User: A serine at the start of a helix marks this site, in the motif where carrier domains typically bear their phosphopantetheine arm. The target is a carrier domain-containing protein from Pseudomonadota.

Target sequence: MSSTAQPPIPASGDASEQSPIEKELAVLLVNALNLEVAPEDIVPTDPLYGEGLGLDSIDILEVALEVSRRYGFQLRSDDERNQQIFQSLRTLATHVAEHRVAT

Starting minibinder, 92 residues: PPPPPSRRERRERRKEARRREFLPLLRPAEPYIEEFLREAREHGPGSFHRAFLSALIRPIREEAGGKYSESRLDEFFFLLFIHLQFRLFAER

Predicted complex (target, then binder):
Amino acid sequence: MSSTAQPPIPASGDASEQSPIEKELAVLLVNALNLEVAPEDIVPTDPLYGEGLGLDSIDILEVALEVSRRYGFQLRSDDERNQQIFQSLRTLATHVAEHRVAT
Amino acid sequence: PPPPPSRRERRERRKEARRREFLPLLRPAEPYIEEFLREAREHGPGSFHRAFLSALIRPIREEAGGKYSESRLDEFFFLLFIHLQFRLFAER
């Protein structure tokens, strides 16, 4: 575990180091989307869409459906927060952490 | 039995199936999408969500005429919302 020596902004962690919930979601992304990257290699702050992880809108839909099923909450199609939620592994993980107990 | 599909093949197959599923909704939506994009470029990102609801969701639901389940329409609008959000930001 290499997380101990890092300069934080945000103070909550290294931009490249995955938290436990981010590790969970990384596996979900790779499996749901059949990605060829290893889950542990996903940089949590990289954009999911486009040049980051290379996802498109179909990929994001698949993620939204799998996250909703796995964590038992509903993602609305017209929620203006969707852009923020699906911006990166970290932002998705933050949203999931806030809502997973609602099931 | 044939060999199991590779990860790349499964990914492409899944995406193609989704494209085929949504194509009948996408074609009649195109004029609304084009007008929305024109307006969104003119008025900036603050109007995106409200314009999406009024200029795209509402008229497309009216044209869908109950042909699609609410969950299918919700999936289509989610796909459309994500695509348009990223398309507009990529242009900036």
């Amino acid at each position: 575990m290499s997380s101990t020596a890092q300069p934080p902004i945000p103070a909550s962690g290294d931009a490249s180091e995955q938290s436990p919930i981010e590790k969970e979601l990384a596996v979900l992304l790779v499996n749901a989307l059949n990605l060829e990257v290893a889950p542990e290699d996903i940089v949590p702050t990289d954009p999911l869409y486009g040049e980051g992880l290379g996802l498109d809108s179909i990929d994001i839909l698949e993620v939204a459906l799998e996250v909703s099923r796995r964590y038992g909450f509903q993602l609305r199609s017209d929620d203006e927060r969707n852009q923020q939620i699906f911006q990166s592994l970290r932002t998705l993980a933050t949203h999931v952490a806030e809502h997973r107990v609602a099931t | 039995p044939p060999p199991p599909p590779s990860r790349r093949e499964r990914r492409e197959r899944r995406k193609e199936a989704r494209r085929r599923e949504f194509l009948p909704l996408l074609r009649p939506a195109e004029p609304y999408i084009e007008e929305f994009l024109r307006e969104a470029r003119e008025h900036g990102p603050g109007s995106f969500h409200r314009a999406f609801l009024s200029a795209l969701i509402r008229p497309i639901r009216e044209e869908a005429g109950g042909k699609y389940s609410e969950s299918r329409l919700d999936e289509f609008f989610f796909l459309l919302f994500i695509h348009l959000q990223f398309r507009l930001f990529a242009e900036r």

How do the two meet?

Reply: The structures and binding effects described here may be plausible, but all are computed rather than measured. That serine is target S57. Binder helix 3 lies against it and the hydrophobic target residues I60, L61 and A64. Helix 1 offers arginines and a lysine to target D56, D59 and E62, while helix 2 touches the target loop around D78.

User: Binder F81 rests on target E80 and N82, and binder F89 grazes target Q83. For binding, is F81W+F89N an upgrade or a downgrade?

Reply: Neither; a predicted sideways move. Both new side chains keep the old partners, suggesting that a larger ring fits at 81 without adding much. The starting sequence remains the working design.

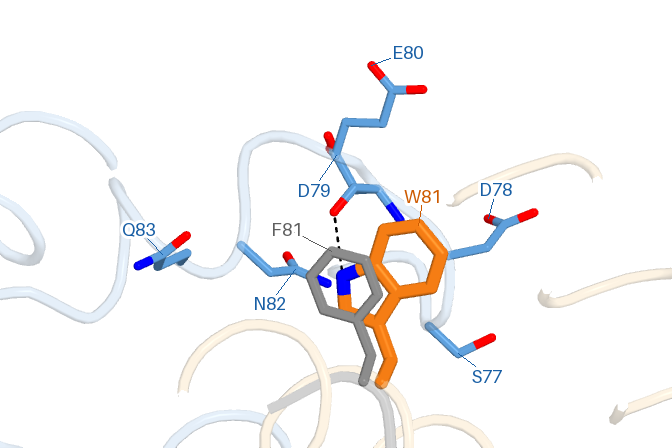
F81W near target E80 and N82, with the old side chain gray, the new one orange and target residues blue. The close-ups each come from a single predicted structure, whose polar contacts are dashed; the text counts only contacts that most of the models share.

User: Binder R11 forms a salt bridge with target D59, hydrogen-bonds to the target's L33 backbone and touches its N34. Does R11M+F81L, which also removes that ring at 81, keep, gain or lose binding?

Reply: It is expected to lose binding. Methionine touches target L33 and E62 without either polar bond, and leucine shifts to target S77. Neighboring contacts rearrange too. Losing the charge pair is a plausible cause, but either mutation could contribute.

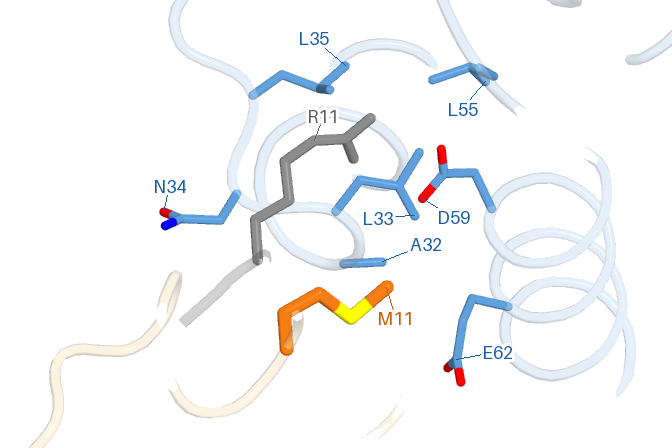
R11M with target L33, N34, D59 and E62.

User: Binder R10 hydrogen-bonds to target N34, and binder F78 nestles among target I60, L61, A64, S77, N82 and F86. Does R10Y+F78Y reduce the hold?

Reply: Yes, the predicted hold is reduced. Binder Y10 touches target N34 without the hydrogen bond, while Y78 leaves target I60 and reaches target L75 and R76. A hydroxyl may suit this largely hydrophobic pocket poorly, though the lost bond could also matter.

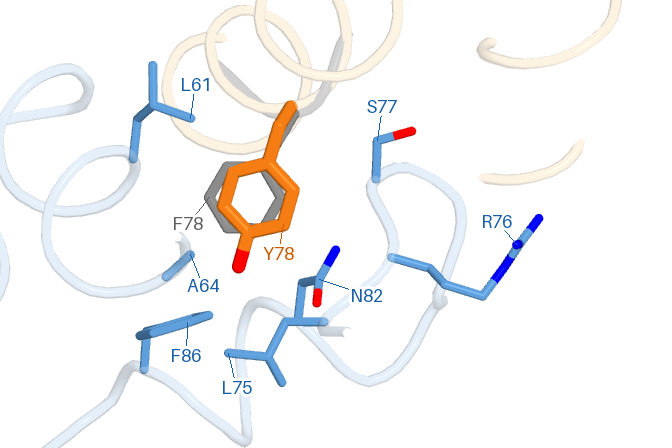
F78Y among target L61, A64, L75 and F86.

User: In helix 3, D74 hydrogen-bonds to target S77, and R87 has no lasting partner. Is D74E+R87E an upgrade or a downgrade?

Reply: A predicted upgrade, and it becomes the working design. Binder E74 bonds to both the side chain and backbone of target S77, E87 touches and hydrogen-bonds to target Y49, and F78 gains target L75. The glutamates may secure the helix at two points, but their separate contributions are unknown.

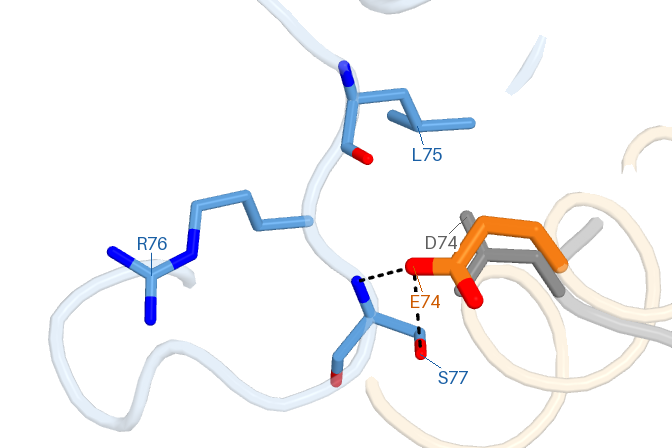
D74E beside target L75, R76 and S77.

User: Binder R11 still links the target's L33 loop with its D59, and binder L79 lies against target S57, I58 and L61. Does R11L+L79Y keep, gain or lose binding?

Reply: It is predicted to lose binding. Leucine retains only target L33, and tyrosine gives up target L61. The missing arginine bonds probably hurt, and the ring may fit awkwardly against the target helix.

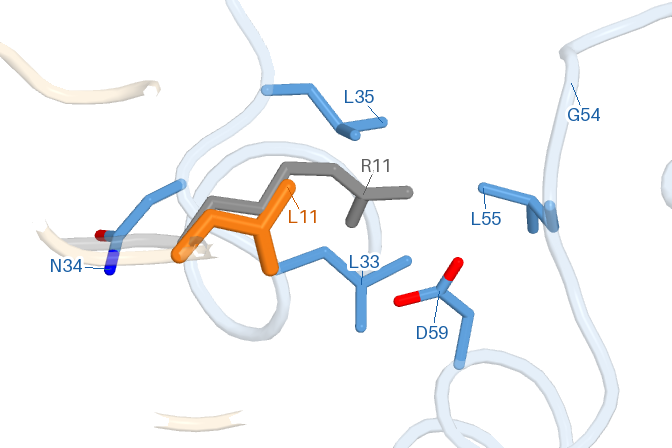
R11L with target L33, N34, L35 and D59.

User: Binder R18 pairs with target E62 and leans on target I58 and L61, while binder H83 skims target Y49 and S57. Does R18Y+H83K loosen the hold?

Reply: Yes, the modelled hold is weaker. Tyrosine keeps the hydrophobic contacts but cannot form the salt bridge, and lysine settles against target S57. Binder F22 and H49 lose packing, although new contacts appear elsewhere. The lost charge pair may be responsible.

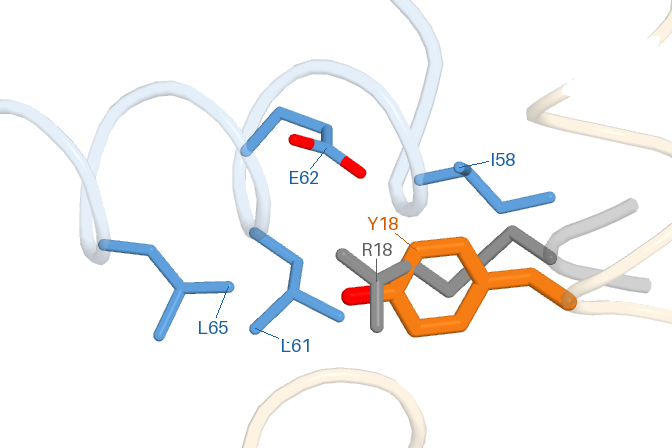
R18Y facing target I58, L61, E62 and L65.

User: Binder E75 lies along target L61 and L65, and the binder's terminal R92 forms a salt bridge with target E51. Is E75D+R92H an upgrade or a downgrade?

Reply: A computed downgrade. The shorter aspartate reaches only target L61, and histidine finds no stable partner. Binder R14 also loses its bridge to target E62, and F78 its contact with target L75. Both reduced reach and lost charge could contribute.

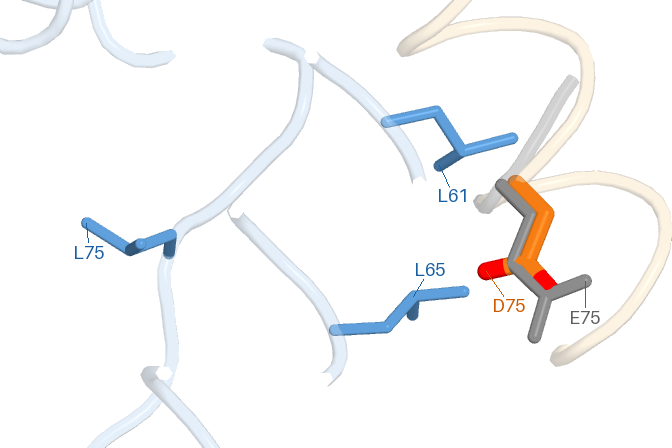
E75D near target L61, L65 and L75.

User: A90, in the binder's tail, just brushes target Q83. Does A90H keep, gain or lose binding?

Reply: It is expected to keep it, and the working design is unchanged. Histidine makes no lasting contact, so this position seems peripheral.

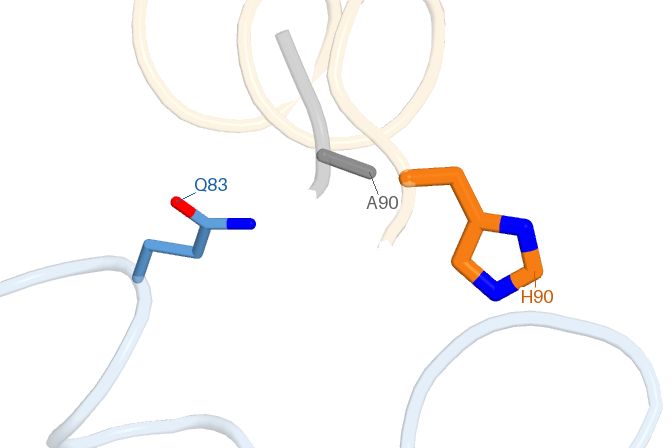
A90H with target Q83.

User: Binder R8 now only grazes target E36, as binder H83 does target Y49 and S57. Does R8H+H83L reduce the hold?

Reply: Yes, the predicted hold is reduced. Histidine still brushes target E36, and leucine brushes target S57. Such faint contacts do not explain the loss.

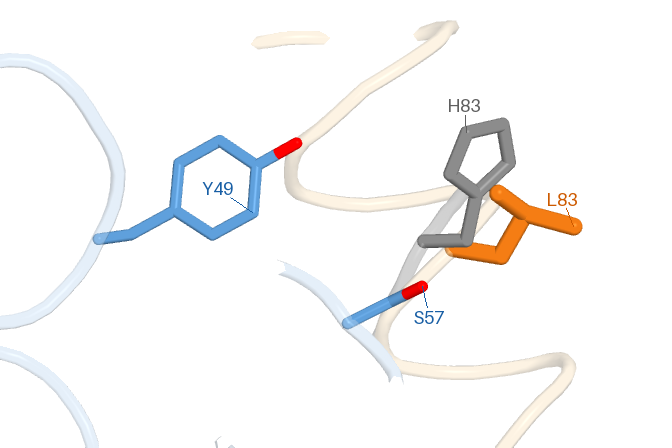
H83L near target Y49 and S57.

User: Binder F77, in helix 3, scarcely reaches target S77, and binder E91 has no regular partner. Is F77A+E91D an upgrade or a downgrade?

Reply: Neither; predicted binding is about level, and the pair is not carried forward. Alanine still skims target S77 and aspartate stays free, suggesting that the ring at 77 adds little to the interface.

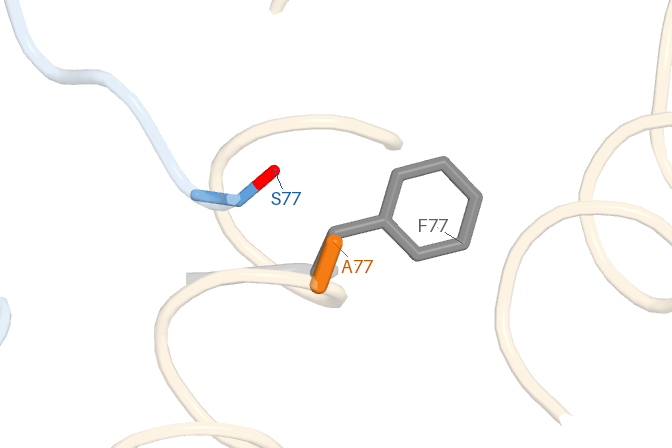
Binder F77A beside target S77.

User: R11I alone replaces the arginine bonded to target D59 and the target's L33 backbone. Is binding kept, gained or lost?

Reply: A loss is predicted. Isoleucine touches target A32, L33 and N34 but makes neither bond. This mutant isolates position 11 and agrees with the methionine and leucine mutants: hydrophobic contact apparently cannot replace arginine's charge and hydrogen bonding.

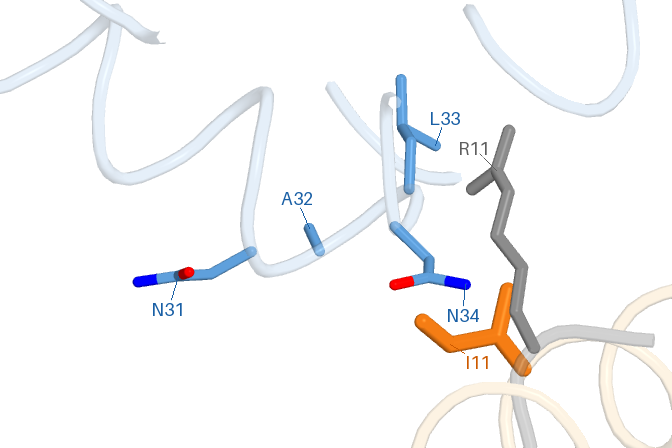
R11I near target A32, L33 and N34, with the old binder laid onto the new pose.

User: Binder I82 sits against target S57 and I60. Does I82Y weaken the hold?

Reply: Yes, the computed hold weakens. Tyrosine keeps both partners and adds target Y49, N82 and Q83, so touching more residues does not ensure a better fit. Its bulk or hydroxyl may be unwelcome where a compact hydrophobic side chain fits.

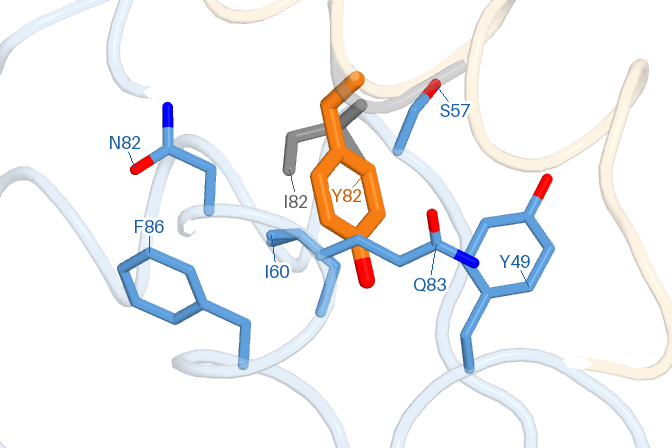
Binder I82Y among target Y49, S57, I60, N82 and Q83.

User: Binder L53, in helix 2, touches target D78, and binder F86 rests on target Y49 and Q83. Is L53E+F86K an upgrade or a downgrade?

Reply: A large predicted downgrade. Glutamate puts a negative charge beside target D78, lysine keeps only target Y49, and binder E87 loses its hydrogen bond to that tyrosine. Repulsion and lost aromatic packing are both plausible causes.

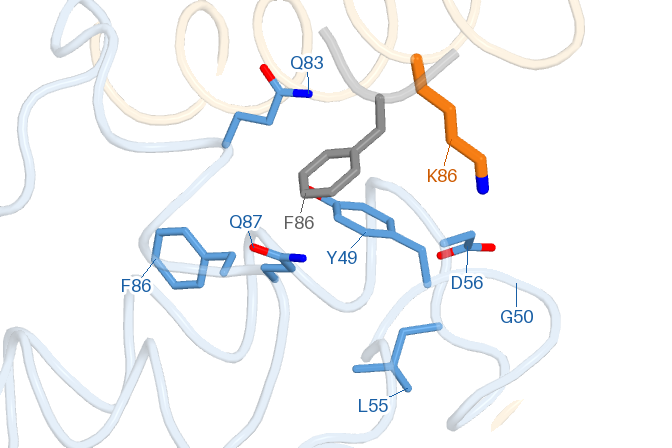
Binder F86K near target Y49, Q83 and Q87.

User: Binder L79 contacts target S57, I58 and L61, and one turn along, H83 brushes target Y49 and S57. Does L79V+H83K keep, gain or lose binding?

Reply: It is expected to gain binding, and both mutations join the working design. The two positions keep their partners, while binder H49, E75 and F81 each shed a contact, so the contacts leave the gain unexplained. The smaller valine may seat more easily, but neither mutation appears alone, and H83K also occurs in the losing mutant with R18Y.

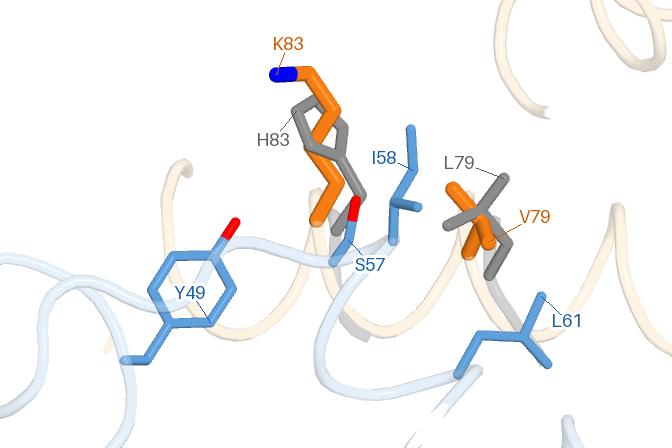
L79V+H83K with target Y49, S57, I58 and L61.

User: Binder F81 now leans on target S77, and binder A90 grazes target Q83. Does F81P+A90P reduce the hold?

Reply: Yes, the predicted hold is greatly reduced. No reliable bound arrangement emerges, so new contacts cannot be assigned. Proline lacks the backbone hydrogen a helix needs, and at 81 it may disrupt helix 3, though the tail mutation could contribute.

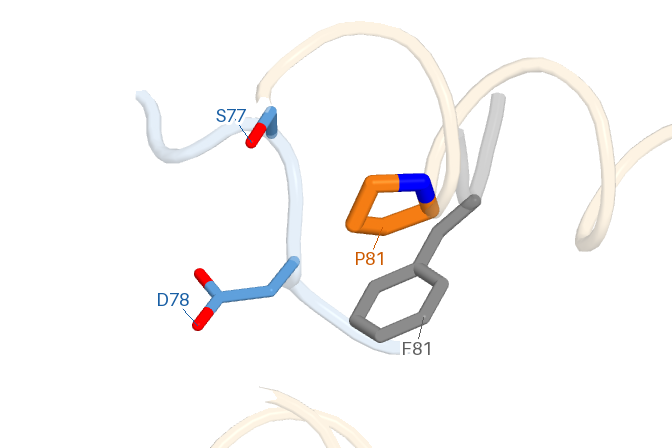
F81P near target S77 and D78.

User: Binder R7 touches target N34 and hydrogen-bonds to the target's L35 backbone, while binder H49 rests on target E80. Is R7P+H49N an upgrade or a downgrade?

Reply: Neither; a computed sideways move that leaves the working design as it is. Proline keeps target N34 without the hydrogen bond, asparagine only skims target E80, and binder R11 slips off target N34. These contacts appear dispensable, and proline is generally easier to accommodate at the start of a helix, as here.

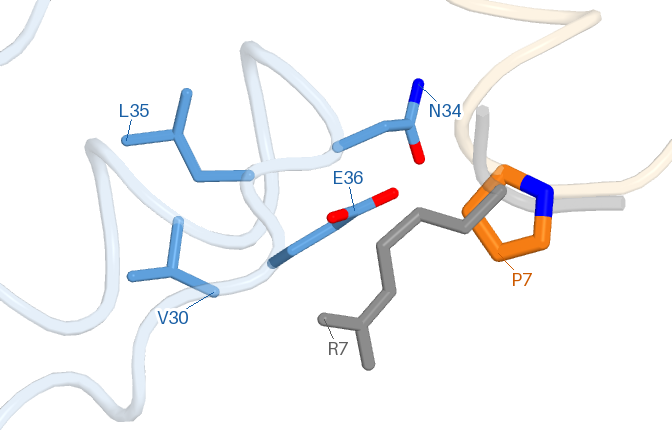
R7P beside target N34, L35 and E36.

User: Binder A40, in helix 1, has no persistent contact with the target. Does A40V keep, gain or lose binding?

Reply: It is predicted to gain binding and is carried forward. Valine has no stable target partner either, but binder F78 and F81 pick up target N82, while V79 leaves target I58. An indirect effect on how the binder's helices pack is possible, though the contacts do not establish it.

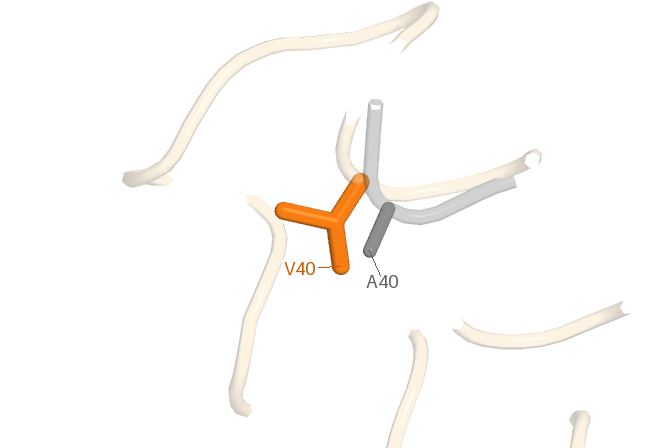
A40V, with no target residue close enough to be drawn.

User: Which design comes out best overall?

Reply: The one carrying A40V+D74E+L79V+H83K+R87E. It is predicted to bind far better than the start, and its interface is modelled with confidence.

Final sequence: PPPPPSRRERRERRKEARRREFLPLLRPAEPYIEEFLREVREHGPGSFHRAFLSALIRPIREEAGGKYSESRLEEFFFVLFIKLQFELFAER

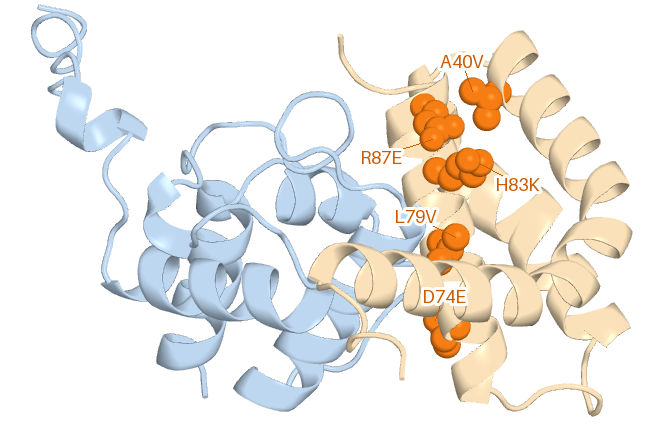
The whole final complex, with the target pale blue, the binder pale orange and side chains that differ from the start as orange spheres.

User: What does this target want from a binder?

Reply: The predictions favor a hydrophobic helix face with polar bonds at either end. Binder F78 fills the pocket around target I60, L61 and A64, compact V79 and I82 flank target S57, and binder F86 covers target Y49. Either phenylalanine or tryptophan seems to serve at 81. Glutamates at 74 and 87, favored as a pair, hydrogen-bond to target S77 and Y49 respectively. Lysine at 83 is favored together with V79, and valine at 40 appears to help indirectly.

Along helix 1, the predictions favor positive charge facing the target's acidic patch. The clearest case is R11 against target D59, with K15 bridging to target D56 and D59, and R18 to target E62.

They disfavor hydrophobic replacements at binder position 11 and tyrosine at 82. Less certainly, because the evidence comes from paired mutations, they argue against tyrosine at 18, 78 or 79, shortening E75 while removing R92, and R8H+H83L. The largest predicted losses, also from pairs, warn against an acid beside target D78 combined with losing the binder's ring at 86, and against prolines in helix 3 and the tail beyond it.